Interviewer: The target is a bacterial NAD(P)-dependent oxidoreductase, with this sequence: MSLNIKNKIVLITGASSGIGQAAAKQFAAKGIRLILTARRLERLEQLAAELKATYNVDVLSIQLDVRDKAQVKSMIQNLPEKWKEIDILLNNAGLALDSVPIQEGDIDHWDTMINTNIQGLLYMTREILPGMIKRNTGHIINIGSVER

The starting minibinder is: MIMWIEQYTFTKKGGKVYAPLMITDDDDDDDMVNVTTKVRRITVDDDDGKIKVKKSTRKFRIPREDARDLFLKYLEAVIDFIIELIEEEDDDD

Designer: All structures and binding effects here are computed predictions, not laboratory measurements.

Interviewer: What does Y8H+I83V do? The binder's strand residue Y8 pairs its backbone with target I140, and its helix residue I83 rests against target I5 and K30.

Designer: The variant scores level with the starting design, which remains the incumbent. Both replacements keep those contacts, and backbone pairing needs no particular side chain.

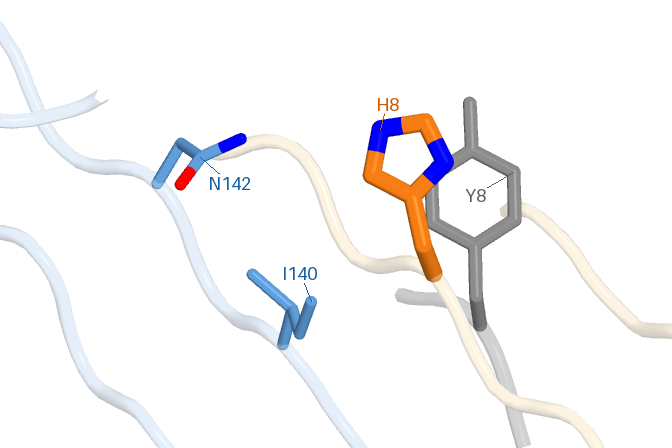
Y8H near target I140 and N142, with the old side chain gray, the new one orange and target residues blue. Here and below, any dashes link polar atoms that lie close in one sampled model; the text follows the consensus of the predictions, so the two can differ.

Interviewer: And I2T+T9S+K55R? I2 pairs with the backbone of target V146, T9 hydrogen-bonds to target H139, and K55 has no lasting target contact.

Designer: This comes out ahead in the prediction and becomes the incumbent. T2 keeps the pairing, S9 keeps the hydrogen bond, and R55 stays off the interface, so the contacts don't explain the gain.

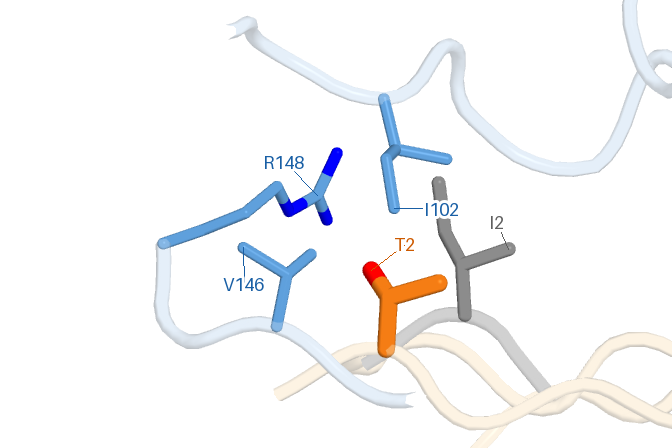
I2T beside target I102, V146 and R148.

Interviewer: What about E6D+I79L? E6 meets target N142 through both backbone and side chain, while I79 lies against target Q26 and F27.

Designer: The modelled interaction gets weaker. L79 adds target K30, but D6 retains only the backbone pairing. The shorter aspartate may miss a useful hydrogen bond, though leucine could also be responsible.

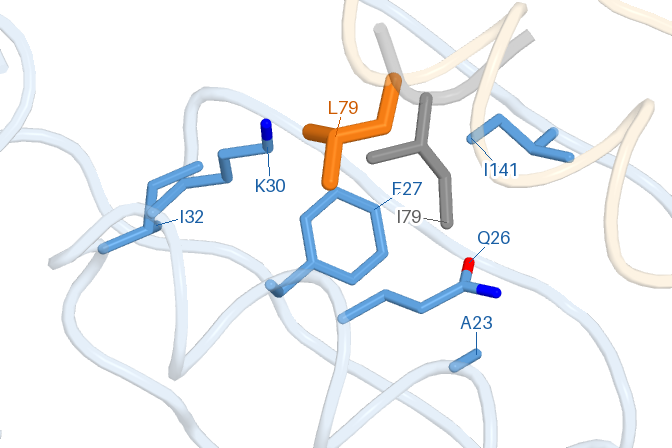
I79L with target A23, Q26, F27, K30, I32 and I141.

Interviewer: How does S9G+I82Q fare? Both residues touch target H139, and I82 also reaches target I88 and I141.

Designer: It scores far below the incumbent. Q82 hydrogen-bonds to target H139 but loses target I88. Glycine has no hydroxyl to bond with and may loosen the strand, so either substitution could contribute.

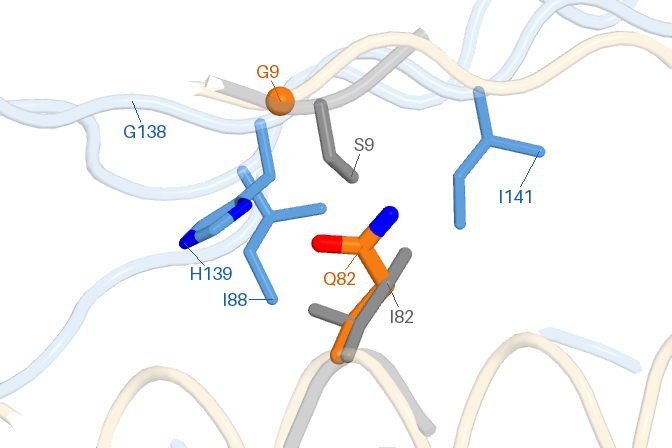
I82Q and S9G with target I88, G138, H139 and I141.

Interviewer: Take T37W+I86M+E87I. T37 is off the interface, I86 contacts target I5, K8, I88 and H139, and E87 grazes target S2.

Designer: The prediction is essentially unchanged, so the incumbent stays. W37 remains uninvolved and I87 gains target I5. M86 keeps all the same neighbours, suggesting that a flexible hydrophobic side chain also fits.

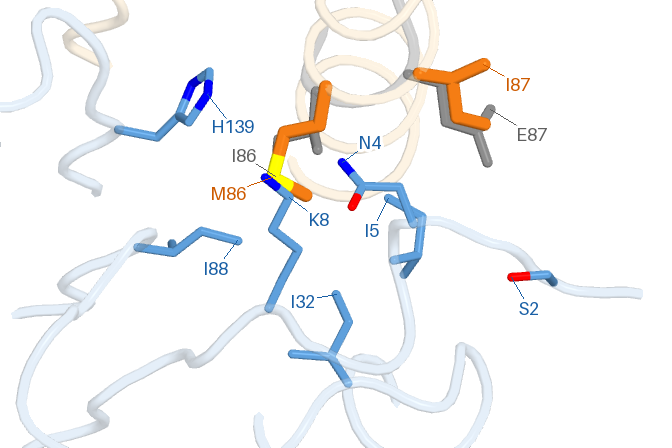
I86M and E87I among target S2, N4, I5, K8, I32, I88 and H139.

Interviewer: And S9Q+M22V? S9 bonds to target H139, and M22, on the second strand, leans on target W110 and M113.

Designer: That is expected to hurt. Q9 touches the histidine without hydrogen-bonding, and the shorter V22 loses its target contacts. Either loss could matter.

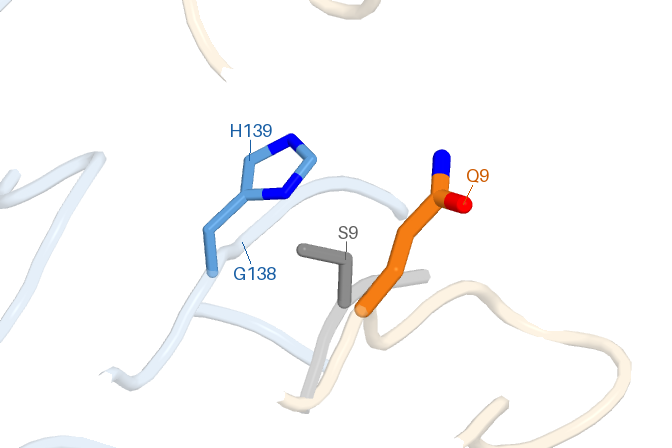
S9Q beside target G138 and H139.

Interviewer: What happens with I5E+Y8I? Binder I5 touches target I143, and Y8 pairs with target I140.

Designer: The variant is inferior by the score. I8 preserves the pairing, while E5 contacts target I141 instead. Putting a charge against hydrophobic side chains is a plausible cost, though it isn't tested alone.

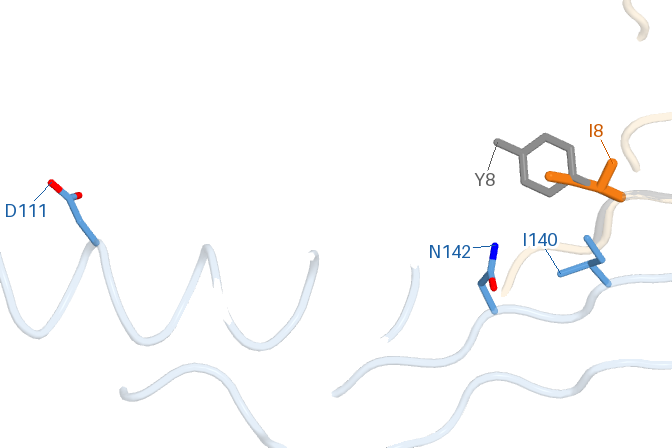
Y8I with target D111, I140 and N142.

Interviewer: Consider S9D+M22E+D80V. S9 bonds to target H139, M22 contacts target W110 and M113, and D80 forms a salt bridge with target K30.

Designer: It comes out far behind in the prediction. D9 loses the hydrogen bond, E22 loses the hydrophobic contacts, and uncharged V80 cannot form the bridge. These losses probably add up.

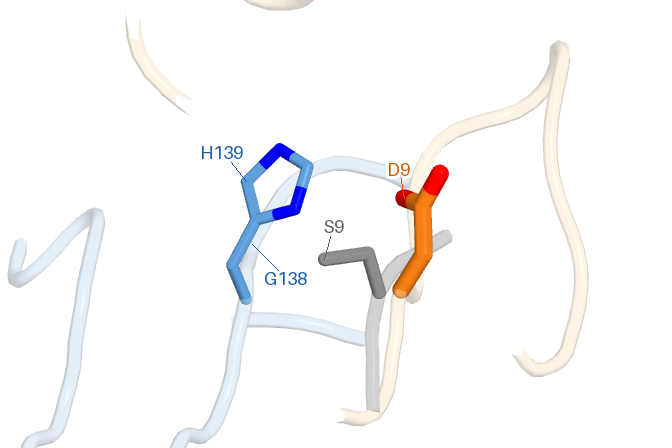
S9D next to target G138 and H139.

Interviewer: What of W4Y+I82S? W4 covers target M113, I114, G144 and S145, and I82 sits against target I88, H139 and I141.

Designer: It scores about even, and the incumbent stands. Y4 keeps the backbone bond to target G144 while shifting toward target N142 and I143. S82 only brushes its neighbours, so either full packing there is dispensable or the tyrosine compensates.

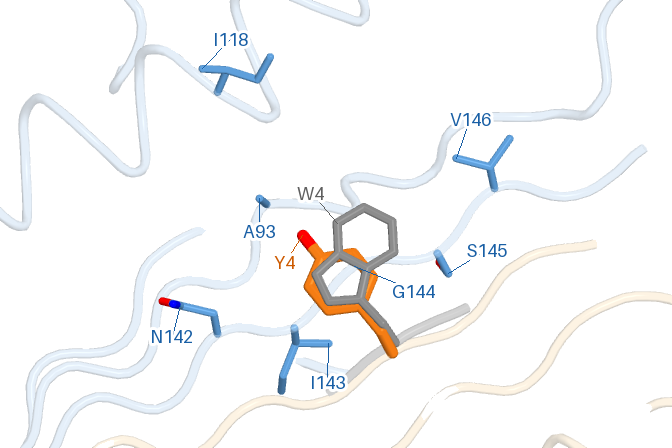
W4Y with target A93, I118 and N142 through V146.

Interviewer: And Y18P+E76G? Y18 makes no consistent target contact, and E76 hydrogen-bonds to target Q26.

Designer: The modelled interaction gets much weaker. G76 loses that bond and P18 stays off the interface. Proline in a strand and glycine in a helix both tend to destabilize them, so the binder's own fold may suffer.

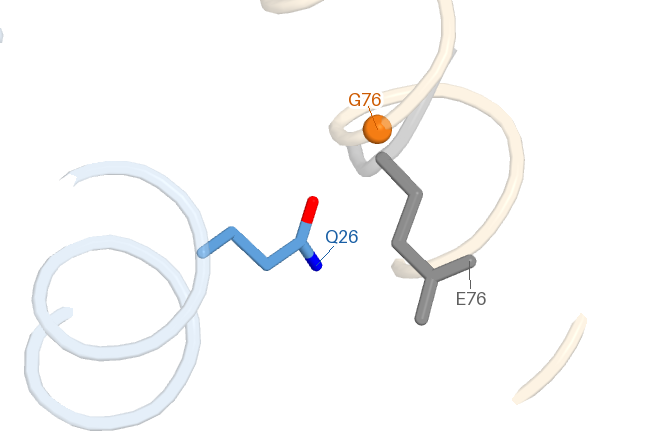
E76G opposite target Q26.

Interviewer: How about D80M+I82A+L85F? D80 bridges to target K30, I82 touches target I88, H139 and I141, and L85 also meets that histidine.

Designer: This is far inferior by the score. M80 touches the lysine without a salt bridge, A82 keeps only the histidine, and F85 hardly reaches it. Binder S9 also loses its hydrogen bond, suggesting a disturbed fit around target H139.

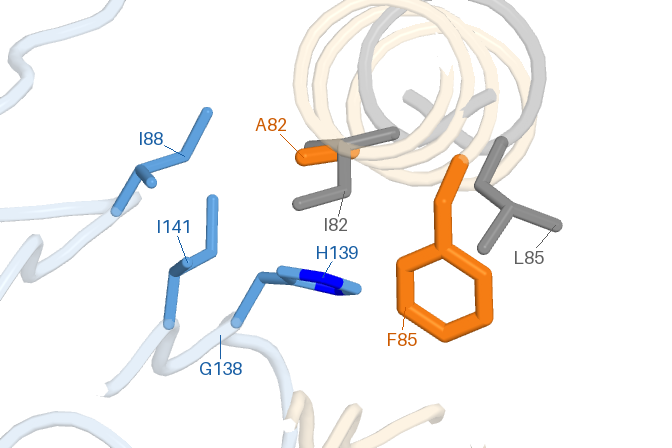
I82A and L85F with target I88, G138, H139 and I141.

Interviewer: What does E6T+F10V do? E6 bonds to target N142, while F10 spreads across target L129, M132, I133 and N136 through G138.

Designer: No real change is predicted, and neither is kept. T6 retains both hydrogen bonds. V10 covers only target I133 and N136 but still pairs with target G138, so the backbone may matter more than the ring.

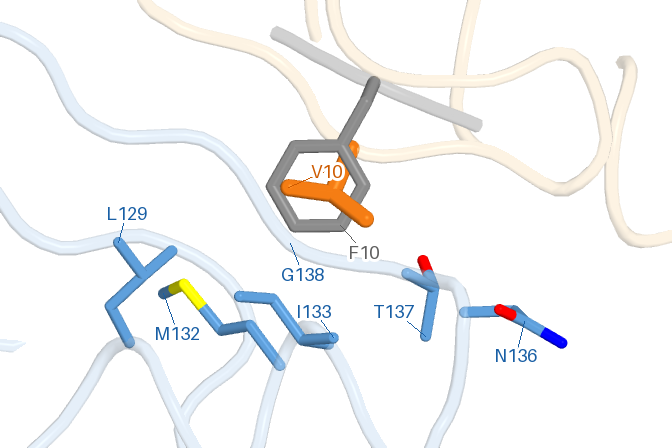
F10V with target L129, M132, I133, N136, T137 and G138.

Interviewer: And I82A+I86L? Both isoleucines contact target I88 and H139; I82 also touches target I141, and I86 target I5 and K8.

Designer: The variant scores below the incumbent. L86 keeps its neighbours and adds target D87, whereas A82 retains only the histidine. Lost packing is tempting to blame, but serine was tolerated at 82 alongside W4Y, so the cause is uncertain.

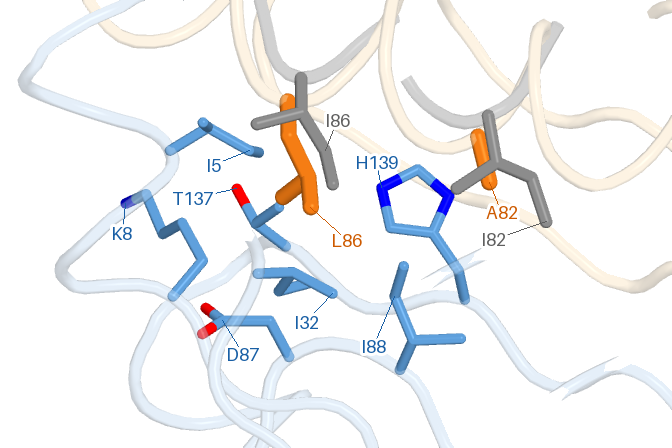
I86L and I82A among target I5, K8, I32, D87, I88, T137 and H139.

Interviewer: What about Q7L+D90E? Q7 skims target I140, and D90, in the loop after the helix, touches target N4.

Designer: The modelled interaction gets stronger, making this the incumbent. E90 hydrogen-bonds to target S2 and the backbone of target N4, while L7 lightly touches target I140 and I141. Glutamate's extra reach may help, though the substitutions aren't separated.

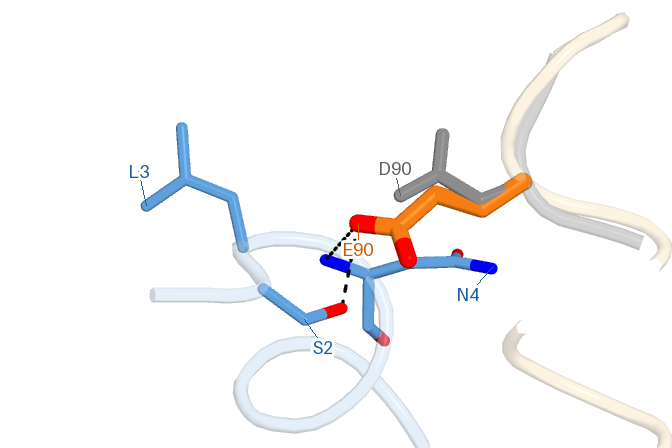
D90E near target S2, L3 and N4.

Interviewer: Take L7R+D80E. L7 lies at the edge of target I140 and I141, and D80 bridges to target K30.

Designer: It comes out behind in the prediction. E80 preserves the bridge, and R7 just grazes target I140. Binder I5 and L75 lose contact with target I143 and A23 respectively, perhaps reflecting a shifted fit.

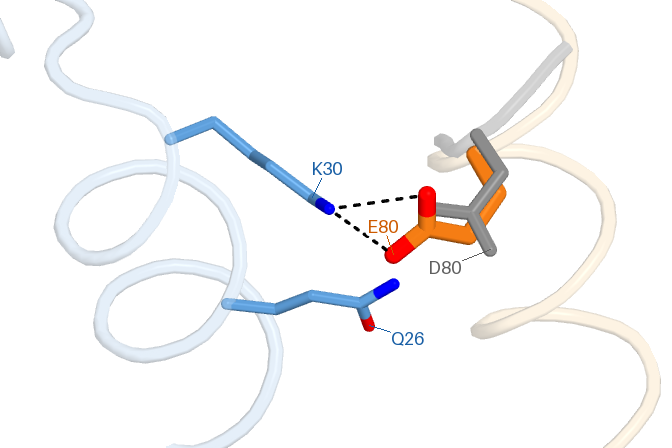
D80E with target Q26 and K30.

Interviewer: And L7M+T36E? L7 has those light contacts with target I140 and I141, and T36 is away from the interface.

Designer: They are expected to make little difference, so the incumbent holds. M7 skims target I140 and E36 stays clear. Position 7 seems to accept another hydrophobic residue.

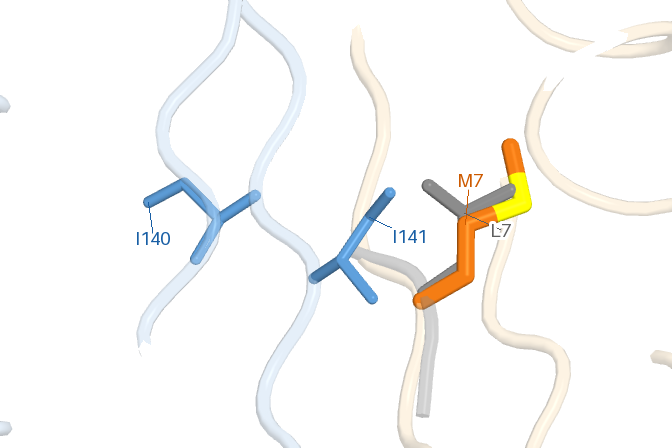
L7M beside target I140 and I141.

Interviewer: How does E76K+I86M+E87T fare? E76 touches target Q26, I86 meets target N4, I5 and K8, and E87 rests on target I5.

Designer: It ties with the incumbent and isn't carried forward. M86 contacts target I5, K8 and I88, and T87 draws back from target I5. K76 still touches target Q26, suggesting that position needs no negative charge.

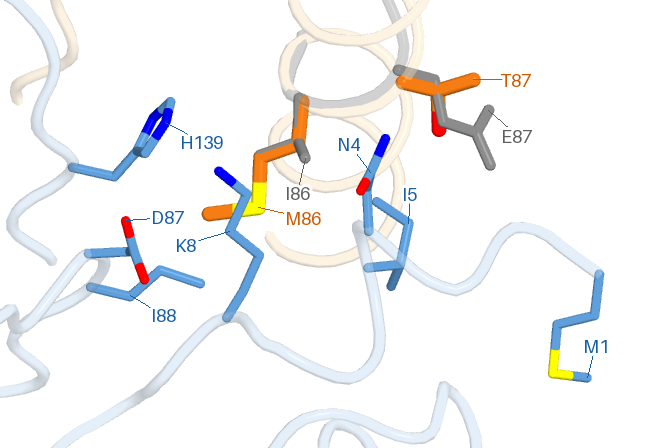
I86M and E87T with target M1, N4, I5, K8, D87, I88 and H139.

Interviewer: What about R68D+E76Y? R68 brushes target I19, and E76 lies against target Q26.

Designer: This is superior by the score and becomes the incumbent. D68 has no persistent target contact, while Y76 rests on target Q26. The ring may offer a broader surface, but the contacts don't establish which substitution helps.

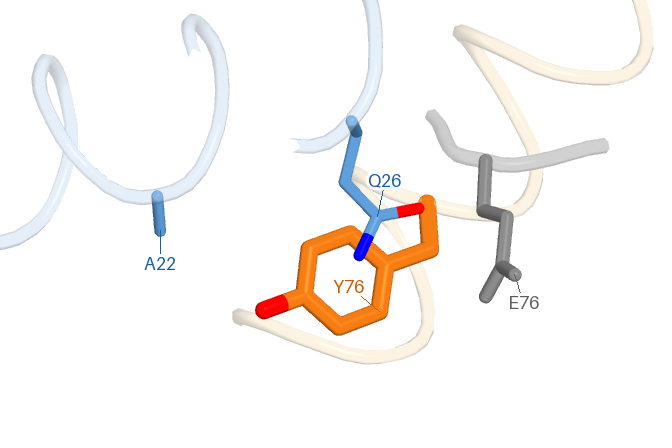
E76Y with target A22 and Q26.

Interviewer: Which design is best overall?

Designer: The one carrying I2T+Q7L+T9S+K55R+R68D+E76Y+D90E. It scores far above the start, and its predicted interface is confident. Its sequence is: MTMWIELYSFTKKGGKVYAPLMITDDDDDDDMVNVTTKVRRITVDDDDGKIKVKRSTRKFRIPREDADDLFLKYLYAVIDFIIELIEEEEDDD

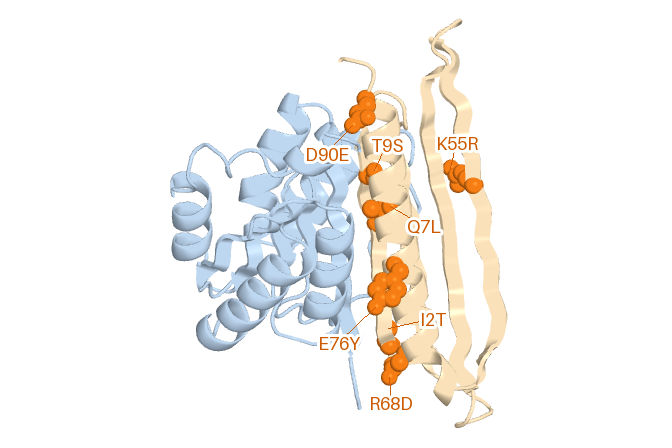
The final complex, with the target pale blue, the binder pale orange and side chains that differ from the start as orange spheres.

Interviewer: What does this target want from a binder?

Designer: The predictions favor a strand that pairs with the target's own, using the backbones of binder positions 2, 4, 6, 8 and 10 against target V146, G144, N142, I140 and G138. Side chains can vary there, with an aromatic at 4, glutamate or threonine at 6, and phenylalanine or valine at 10. Position 9 does best with a small hydroxyl residue bonding to target H139, and positions 5 and 7 with hydrophobic ones.

Alongside, they favor a helix whose hydrophobic face, including F71, L75, I79, I82, I83 and I86, covers target I5, I19, A23, F27, I88, I141 and I143. Around it, the best design sets Y76 against target Q26, D80 against target K30, and E90 against target S2 and N4.

The predictions argue against losing the hydroxyl at 9 or the salt bridge at 80, charging 5 or 7, replacing M22 with valine or glutamate, placing alanine at 82, and putting proline or glycine into strands or the helix. Since every variant combines substitutions, each of these preferences is an inference.